# An antibody Fv against a Pcc1-like subunit of the KEOPS complex

The target is a Pcc1-like subunit of the KEOPS complex from Acidianus; the sequence may cover just one domain.

Target sequence: MKANIKIVADSYYAKEIVESMKIDNVDIPKGMDIKMSYTKNQIIVELSIEVTSSKSILTLRNTADEILEQITLLNNLLQKKDR

Starting Fv: VH: EVKLEESGGGLVQPGGSMKLSCAASGFSVRVFKMDWVRQSPEKGLEWVAEIGKFSQNPAIHYAESVKGRFTVSRDDSKSSVYLQMNSLRAEDTGIYYCSGILRMYWGQGTLVTVSA VL: QVVLTQSPGIMSASPGEKVTITCSASSSSGGYYWFQQKPGTSPKLWIYSTSNLMSGVPARFRGSGSGTSYSLTISRMEAEDAATYYCQQRSKGTRTFGGGTKLEIK

The two are predicted to dock like this:
Amino acid sequence: MKANIKIVADSYYAKEIVESMKIDNVDIPKGMDIKMSYTKNQIIVELSIEVTSSKSILTLRNTADEILEQITLLNNLLQKKDR
Amino acid sequence: EVKLEESGGGLVQPGGSMKLSCAASGFSVRVFKMDWVRQSPEKGLEWVAEIGKFSQNPAIHYAESVKGRFTVSRDDSKSSVYLQMNSLRAEDTGIYYCSGILRMYWGQGTLVTVSA
Amino acid sequence: QVVLTQSPGIMSASPGEKVTITCSASSSSGGYYWFQQKPGTSPKLWIYSTSNLMSGVPARFRGSGSGTSYSLTISRMEAEDAATYYCQQRSKGTRTFGGGTKLEIK
């Protein structure tokens, strides 16, 4: 059984954020898949995990929260550097 | 404002030990990979260690030259990353930087001198 | 074990001159990064994922490459571009820096 989360975030820096983050997503928790893509102005992240216990759902939720924190911080930092 | 600040460097004899700290502000260290990178005139920049971003089971990696002697760790409640260095050698001499947020931010570095 | 060889080790360029710095890998994989470092300061991420300029990097800089051959190019050298440049490869099994290229202004 798989569980999924899809994140869609608006950003003028979608390409920069996604390309920067892709390299760091190589040590993914066991049983999880993370796919990142972008449009001109949106970041799209699709997470899935094979559910083997209640721990699997917690891992999925925590990973999604961490990705959101990363996107939010990166977007804010890139906006400030453009000033 | 994002800041990284290294501390704990100094003079140490070969075979000695030293613990470096990297204090982070403006972000949570648990959500980004954090690296230790050292620099010497002879070798330039040399990656040392990495601690991963997933707090439940962070991946930890070491350069072959330090494996078994150095230990990287973090304390998320103190927004800090540490490098415990044991069995120090002359070739470990250099400026030690911590780096994070996809290598966008670096501290000022802390000097480690291993000399008899 | 991946080895990154930067060439040249040191070079000088006059203002307005085109500059090319190369980074050759012993094997292909991973992402490629460039860092700029001026004396007495920490390295700065300059170019990520081969060709993407960090915010605030002048448009005269360009990154390119594929496979085992990568380069950083400055279309017109400026005095402020004098620095040491390092390439880095990052992948599952490697985080290797090149030996650096010191770029001086004439």

The site is mostly helical. It combines a hydrophobic set (Met21, Ile23, Leu73, Leu74, Leu77) with polar Ser20 and Gln70 and many acids, including Glu16, Glu19, Asp24, Glu66, Glu69 and the loop residue Asp27.

Antibody residues carry H: or L: for the heavy or light chain, each numbered sequentially, while target residues have no prefix. All structures and binding changes here are computed predictions, not laboratory measurements. Each design is built on the current lead, initially the starting Fv, and compared with it.

## 1. H:S28D, H:F54L, H:I101L and H:L102R

With these four substitutions, the design scores far below the starting Fv. In the start, H:Ile101 rests against Leu73 and Leu77, and its CDR-H3 neighbour H:Leu102 sits among Ser20, Met21, Asp24 and Leu74. Arginine may be too long and charged for that partly hydrophobic spot, but the new complex cannot be modelled reliably, and no single substitution can be blamed.

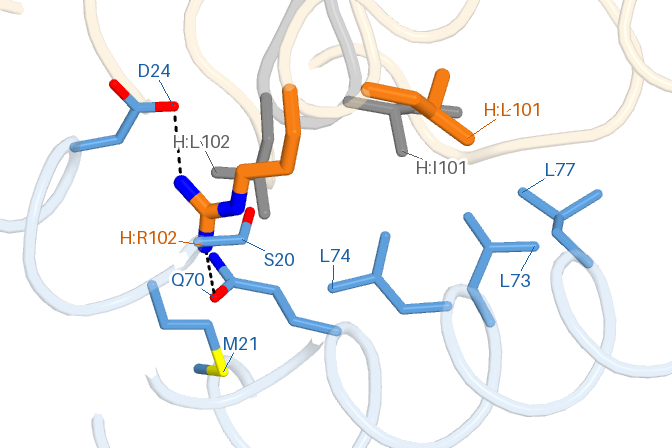
H:L102R and H:I101L with Ser20, Met21, Asp24, Leu73, Leu74 and Leu77, showing old side chains in gray, new ones in orange and target residues in blue. Here and below, any dashes link polar atoms that lie close in one sampled model; the text follows the consensus of the predictions, so the two can differ.

## 2. H:F32L, H:A59L, L:G31S and L:M54N

The modelled interaction gets weaker. H:Phe32 in CDR-H1 lies against Gln70, Leu73 and Leu74, whereas leucine keeps no stable contact, perhaps because it lacks the ring's reach. H:Leu59 gains packing against Asp27, but the light-chain substitutions give up glancing contacts with Ile23 and Lys81.

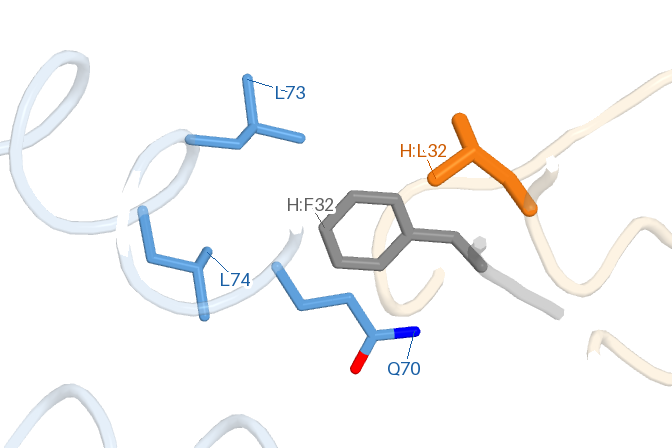
H:F32L beside Gln70, Leu73 and Leu74.

## 3. H:F54L

This substitution alone leaves the prediction essentially unchanged. H:Phe54 in CDR-H2 only grazes Glu66, and leucine has no lasting contact, so the ring appears to contribute little. The starting Fv remains the lead.

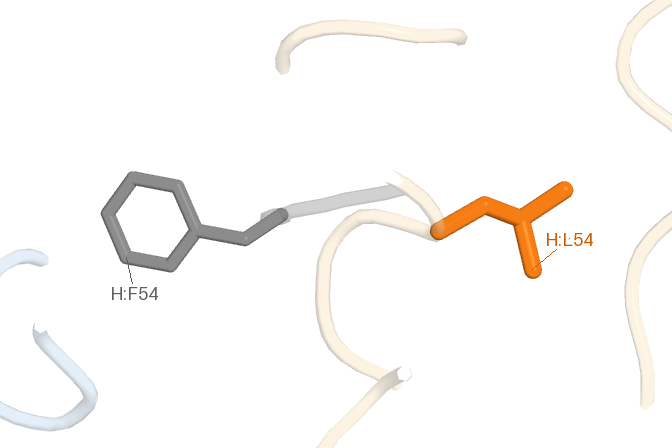
H:F54L, with the old binder overlaid on the new pose and no target residue near enough to draw.

## 4. H:F54Q

Glutamine at the same position comes out ahead in the prediction and becomes the current lead. Like leucine, it makes no stable target contact. Elsewhere, H:Ser28 gains a hydrogen bond to Glu69, L:Met54 meets Glu16, and L:Ser55 switches its hydrogen bond from Asp82 to Glu16. A polar residue may suit this acidic edge better than a hydrophobic one, but the local contacts do not explain the gain.

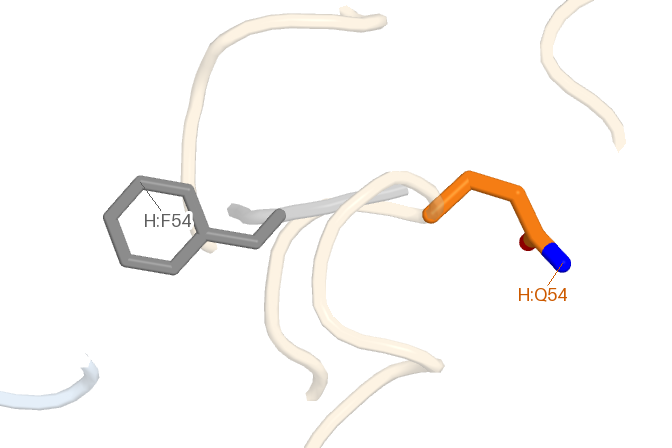
H:F54Q, with the old binder overlaid on the new pose and no target residue within drawing range.

## 5. H:F27G, H:R30S, L:Y33G and L:S55D

Together these are predicted to impair binding severely. The glycines remove aromatic rings from Leu73 and Ile23, and serine cannot keep the salt bridge between H:Arg30 and Glu69. L:Asp55 abandons serine's hydrogen bonds to Glu16 and brings a negative charge close to Asp82. Lost packing and poorer electrostatics could both contribute.

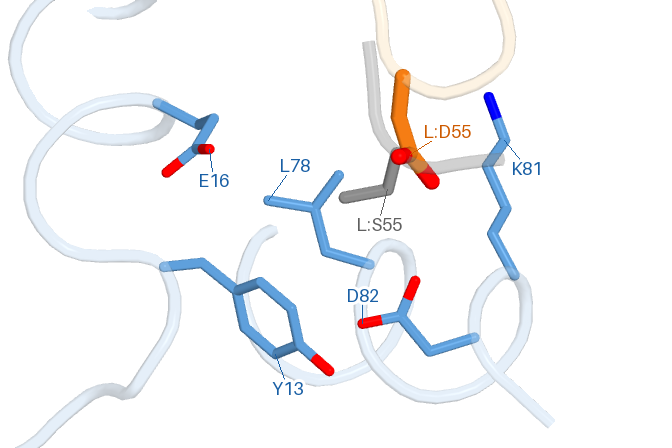
L:S55D with Tyr13, Glu16, Leu78, Lys81 and Asp82.

## 6. H:M104R

The design scores level with the current lead and is not kept. Arginine preserves methionine's contact with Leu74 from CDR-H3, adding a salt bridge to Glu16 and a hydrogen bond to Ser20, while L:Met54 loses Glu16. The new polar bonds may only repay the cost of stripping water from a charged group.

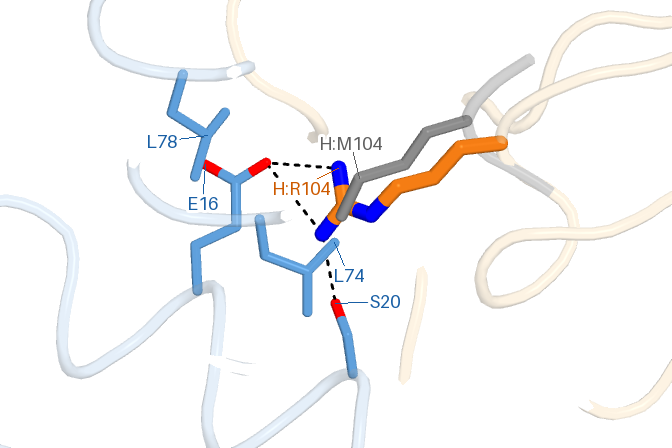
H:M104R among Glu16, Ser20, Leu74 and Leu78.

## 7. L:G31Y

Predicted binding hardly moves, so glycine stays. L:Gly31 in CDR-L1 just brushes Ile23, and tyrosine packs against it properly. Since L:Tyr33 already covers Ile23, a second ring may have little to add.

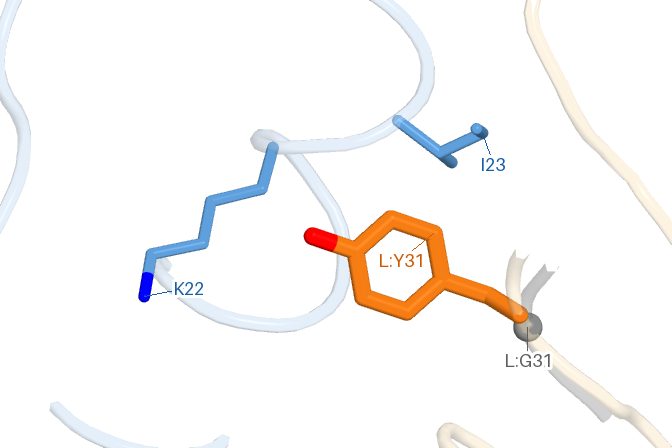
L:G31Y near Lys22 and Ile23.

## 8. L:N52I

The modelled interaction gets stronger, and this design takes over as the current lead. In CDR-L2, asparagine's hydrogen bond to Lys15 gives way to isoleucine packing against Lys15 and Glu19. Charged residues have hydrocarbon stems, and covering them may be worth more than a surface hydrogen bond. Nearby, L:Ser49 gains a hydrogen bond to Glu19 and L:Tyr48 settles against Ser20, although H:Val2 loses Leu77.

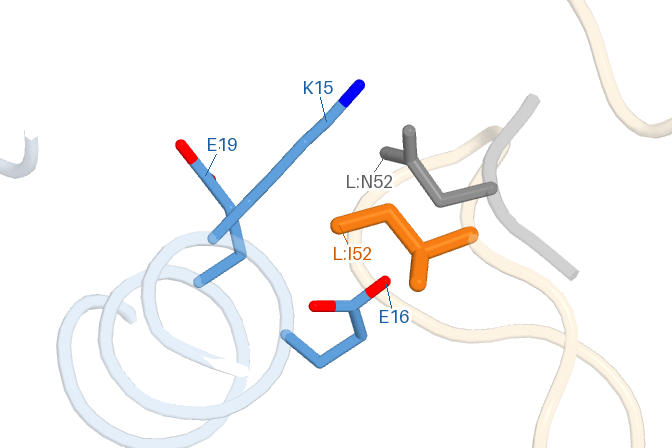
L:N52I with Lys15, Glu16 and Glu19.

## 9. H:A59R, H:L102Q, L:Y48K and L:S55W

This combination falls far behind in the prediction. H:Arg59 turns a marginal contact with Asp27 into a salt bridge, and L:Trp55 lies against Lys81 and Asp82. However, H:Gln102 loses leucine's contact with Met21, L:Lys48 loses tyrosine's packing against Glu16 and Glu19, and H:Met104 leaves Leu74. The peripheral gains apparently cannot make up for this lost packing.

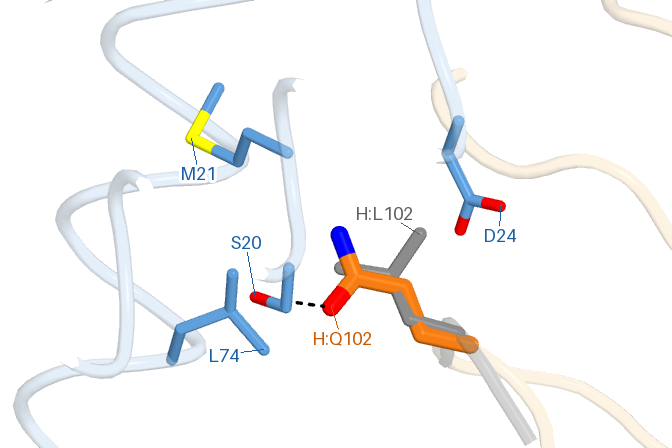
H:L102Q among Ser20, Met21, Asp24 and Leu74.

## 10. L:G31Y

On a lead that now carries L:Ile52, this substitution again makes no real difference to the prediction and is dropped. Tyrosine reaches both Lys22 and Ile23, where glycine only skims Ile23. More contact does not automatically mean stronger predicted binding.

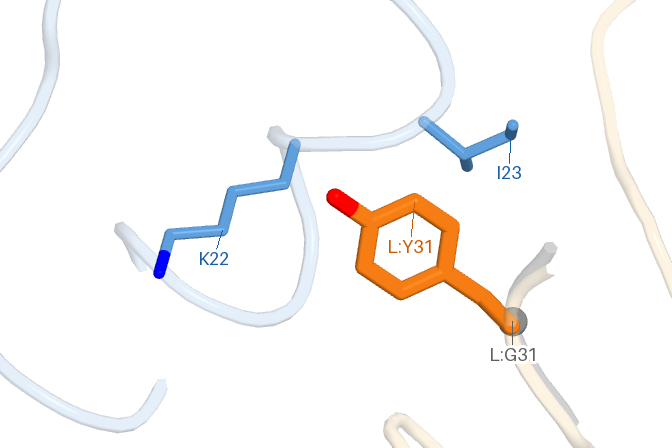
L:G31Y alongside Lys22 and Ile23.

## 11. H:S28R

The design scores about the same as the current lead, which stays. Serine's hydrogen bond to Glu69 becomes a salt bridge with added packing, but neighbouring H:Arg30 loses its own bridge to that glutamate. One CDR-H1 arginine seems simply to replace the other.

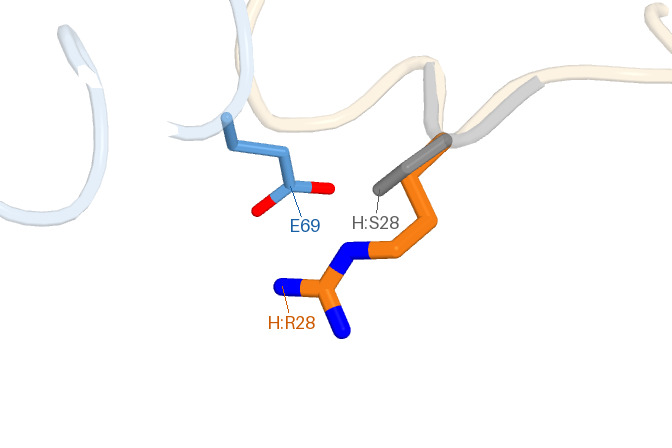
H:S28R next to Glu69.

## 12. H:S28N, H:Q56L, L:G31E and L:S55G

These substitutions are predicted to impair binding. H:Asn28 keeps the hydrogen bond to Glu69, and L:Glu31 leans on Ile23. H:Leu56 trades glutamine's hydrogen bond to the Asp27 backbone for packing against Asp27 and Pro29, while L:Gly55 loses serine's contacts with Lys81 and Asp82. Either loss could matter, but neither is tested alone.

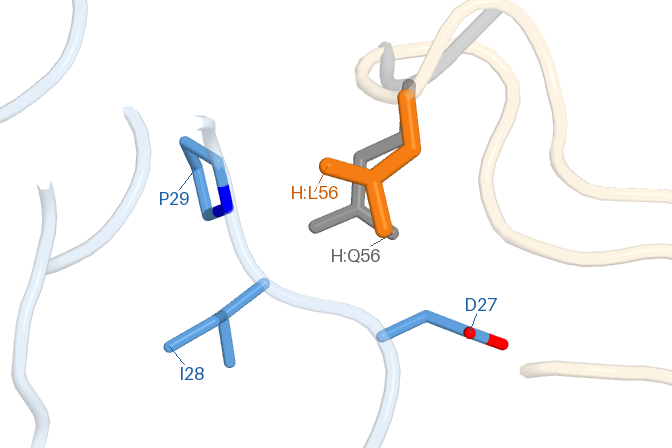
H:Q56L with Asp27, Ile28 and Pro29.

## 13. L:I52T

Threonine scores below the current lead. It contacts Glu16 instead of spanning Lys15 and Glu19, and L:Ser55 loses Lys81. Both asparagine and threonine thus trail isoleucine, suggesting that this position benefits from a larger nonpolar surface.

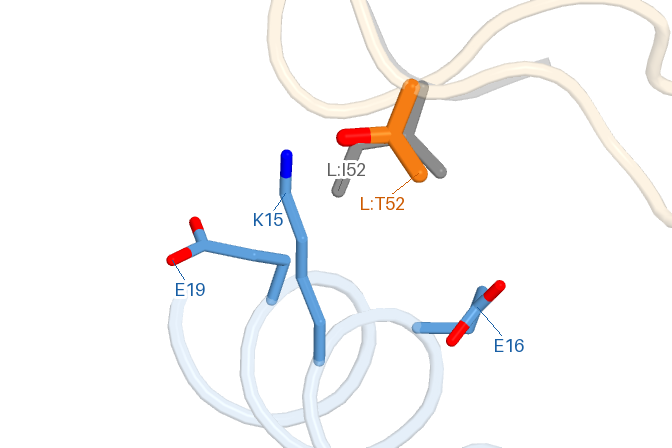
L:I52T beside Lys15, Glu16 and Glu19.

## 14. H:K53M

The modelled interaction is about as strong as before, and lysine is retained. In the current lead, H:Lys53 of CDR-H2 forms a salt bridge with Glu66; methionine only grazes Glu66 and Gln70. The bridge appears dispensable, though a new hydrogen bond from H:His61 to Asp27 may compensate.

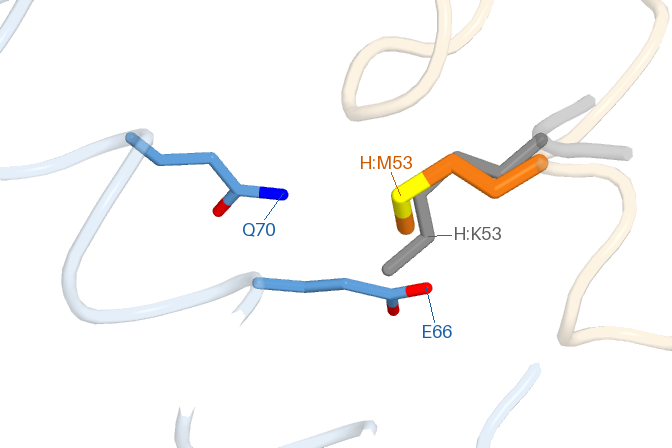
H:K53M near Glu66 and Gln70.

## 15. H:S28R, H:I101V, H:L102H and H:M104R

This set is predicted to improve binding, and all four substitutions pass into the current lead. H:His102 keeps leucine's packing against Ser20 and Met21, gives up Asp24 and Leu74, and hydrogen-bonds to Ser20 and Gln70. H:Arg104 also bonds to Ser20 while still covering Leu74. The smaller H:Val101 holds Leu73 but not Leu77, and H:Arg28 again takes Glu69 from H:Arg30. In CDR-H2, H:Gln54 gains a backbone hydrogen bond to Glu66.

Each arginine is neutral when tried alone, which points toward H:Val101, H:His102 or a cooperative effect; this design cannot separate them.

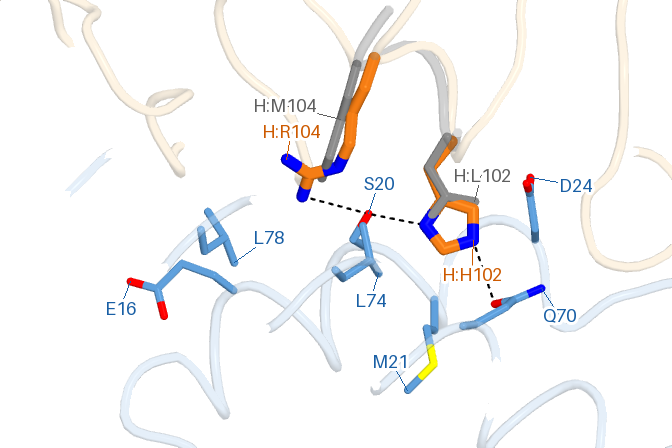
H:L102H and H:M104R with Glu16, Ser20, Met21, Asp24, Gln70 and Leu74.

## 16. H:F32N, H:S55A, L:Y48Q and L:S55R

The design scores far below the current lead. H:Asn32 scarcely reaches Gln70 and Leu73, which phenylalanine covers, and H:Ala55 loses serine's side-chain hydrogen bond to Glu66. L:Gln48 bonds to Ser20 but retains only the Glu19 part of tyrosine's packing. L:Arg55 moves from Lys81 to Tyr13 and Leu78 and forms a salt bridge with Glu16. The new polar bonds seem a poor exchange for two aromatic rings.

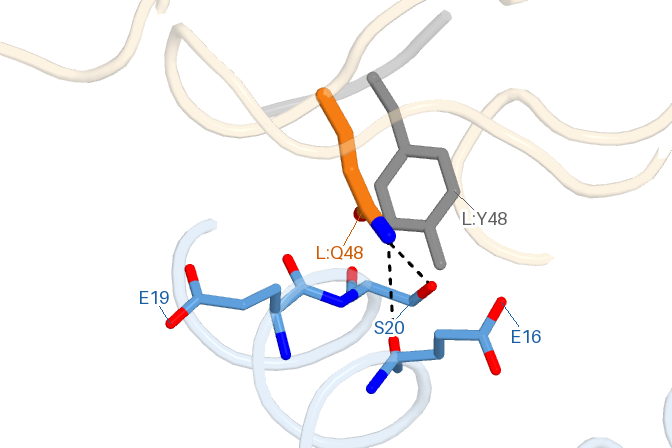
L:Y48Q with Glu16, Glu19 and Ser20.

## 17. H:Q54W, H:S55H, H:Y105W and L:Y48S

The modelled interaction gets much weaker. H:Trp54 exchanges a backbone hydrogen bond to Glu66 for packing against Asn25, Pro29, Ile34 and Thr63, while H:His55 loses serine's bonds to Glu66. H:Trp105 covers Leu77 as tyrosine does. L:Ser48 has no stable target contact, a plausible cause of the drop, though the CDR-H2 changes may share in it.

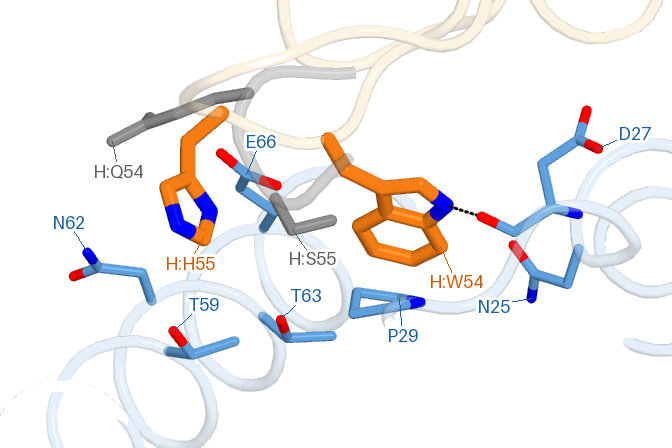
H:Q54W and H:S55H with Asn25, Asp27, Pro29, Thr63 and Glu66.

## The best design and what the target favors

Design 15 is the best overall and scores far above the start, with a confidently predicted interface. It carries H:S28R, H:F54Q, H:I101V, H:L102H, H:M104R and L:N52I.

Final Fv: VH: EVKLEESGGGLVQPGGSMKLSCAASGFRVRVFKMDWVRQSPEKGLEWVAEIGKQSQNPAIHYAESVKGRFTVSRDDSKSSVYLQMNSLRAEDTGIYYCSGVHRRYWGQGTLVTVSA VL: QVVLTQSPGIMSASPGEKVTITCSASSSSGGYYWFQQKPGTSPKLWIYSTSILMSGVPARFRGSGSGTSYSLTISRMEAEDAATYYCQQRSKGTRTFGGGTKLEIK

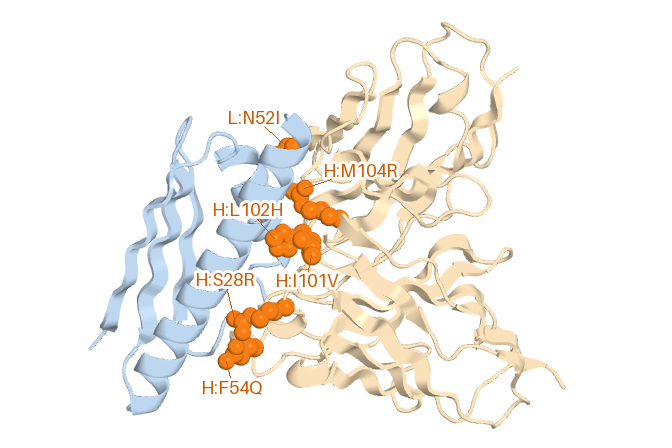
The whole final complex, with the target in pale blue, the binder in pale orange and side chains that differ from the start as orange spheres.

The predictions favor a CDR-H3 that covers the target's leucines while pairing with the polar residues beside them. H:Val101, H:Arg104 and H:Tyr105 meet Leu73, Leu74 and Leu77, respectively. H:His102 combines Met21 packing with hydrogen bonds to Ser20 and Gln70, and H:Arg103 pairs with Asp24.

Around this loop, they favor aromatic side chains at H:32 and framework position L:48. Every design replacing either ring falls behind, although always with other substitutions present. Single substitutions give firmer support to nonpolar isoleucine at L:52, against Lys15 and Glu19, and to glutamine over phenylalanine or leucine at H:54. The remaining acids are met by hydrogen-bond donors and positive charges: H:Ser55 at Glu66, H:Lys33 at Asp27 and one arginine at Glu69.

The predictions argue against sets of substitutions that strip aromatic packing, lose the Met21 contact or put an acid near Asp82. An extra salt bridge or a ring at L:31, added alone, brings no predicted gain.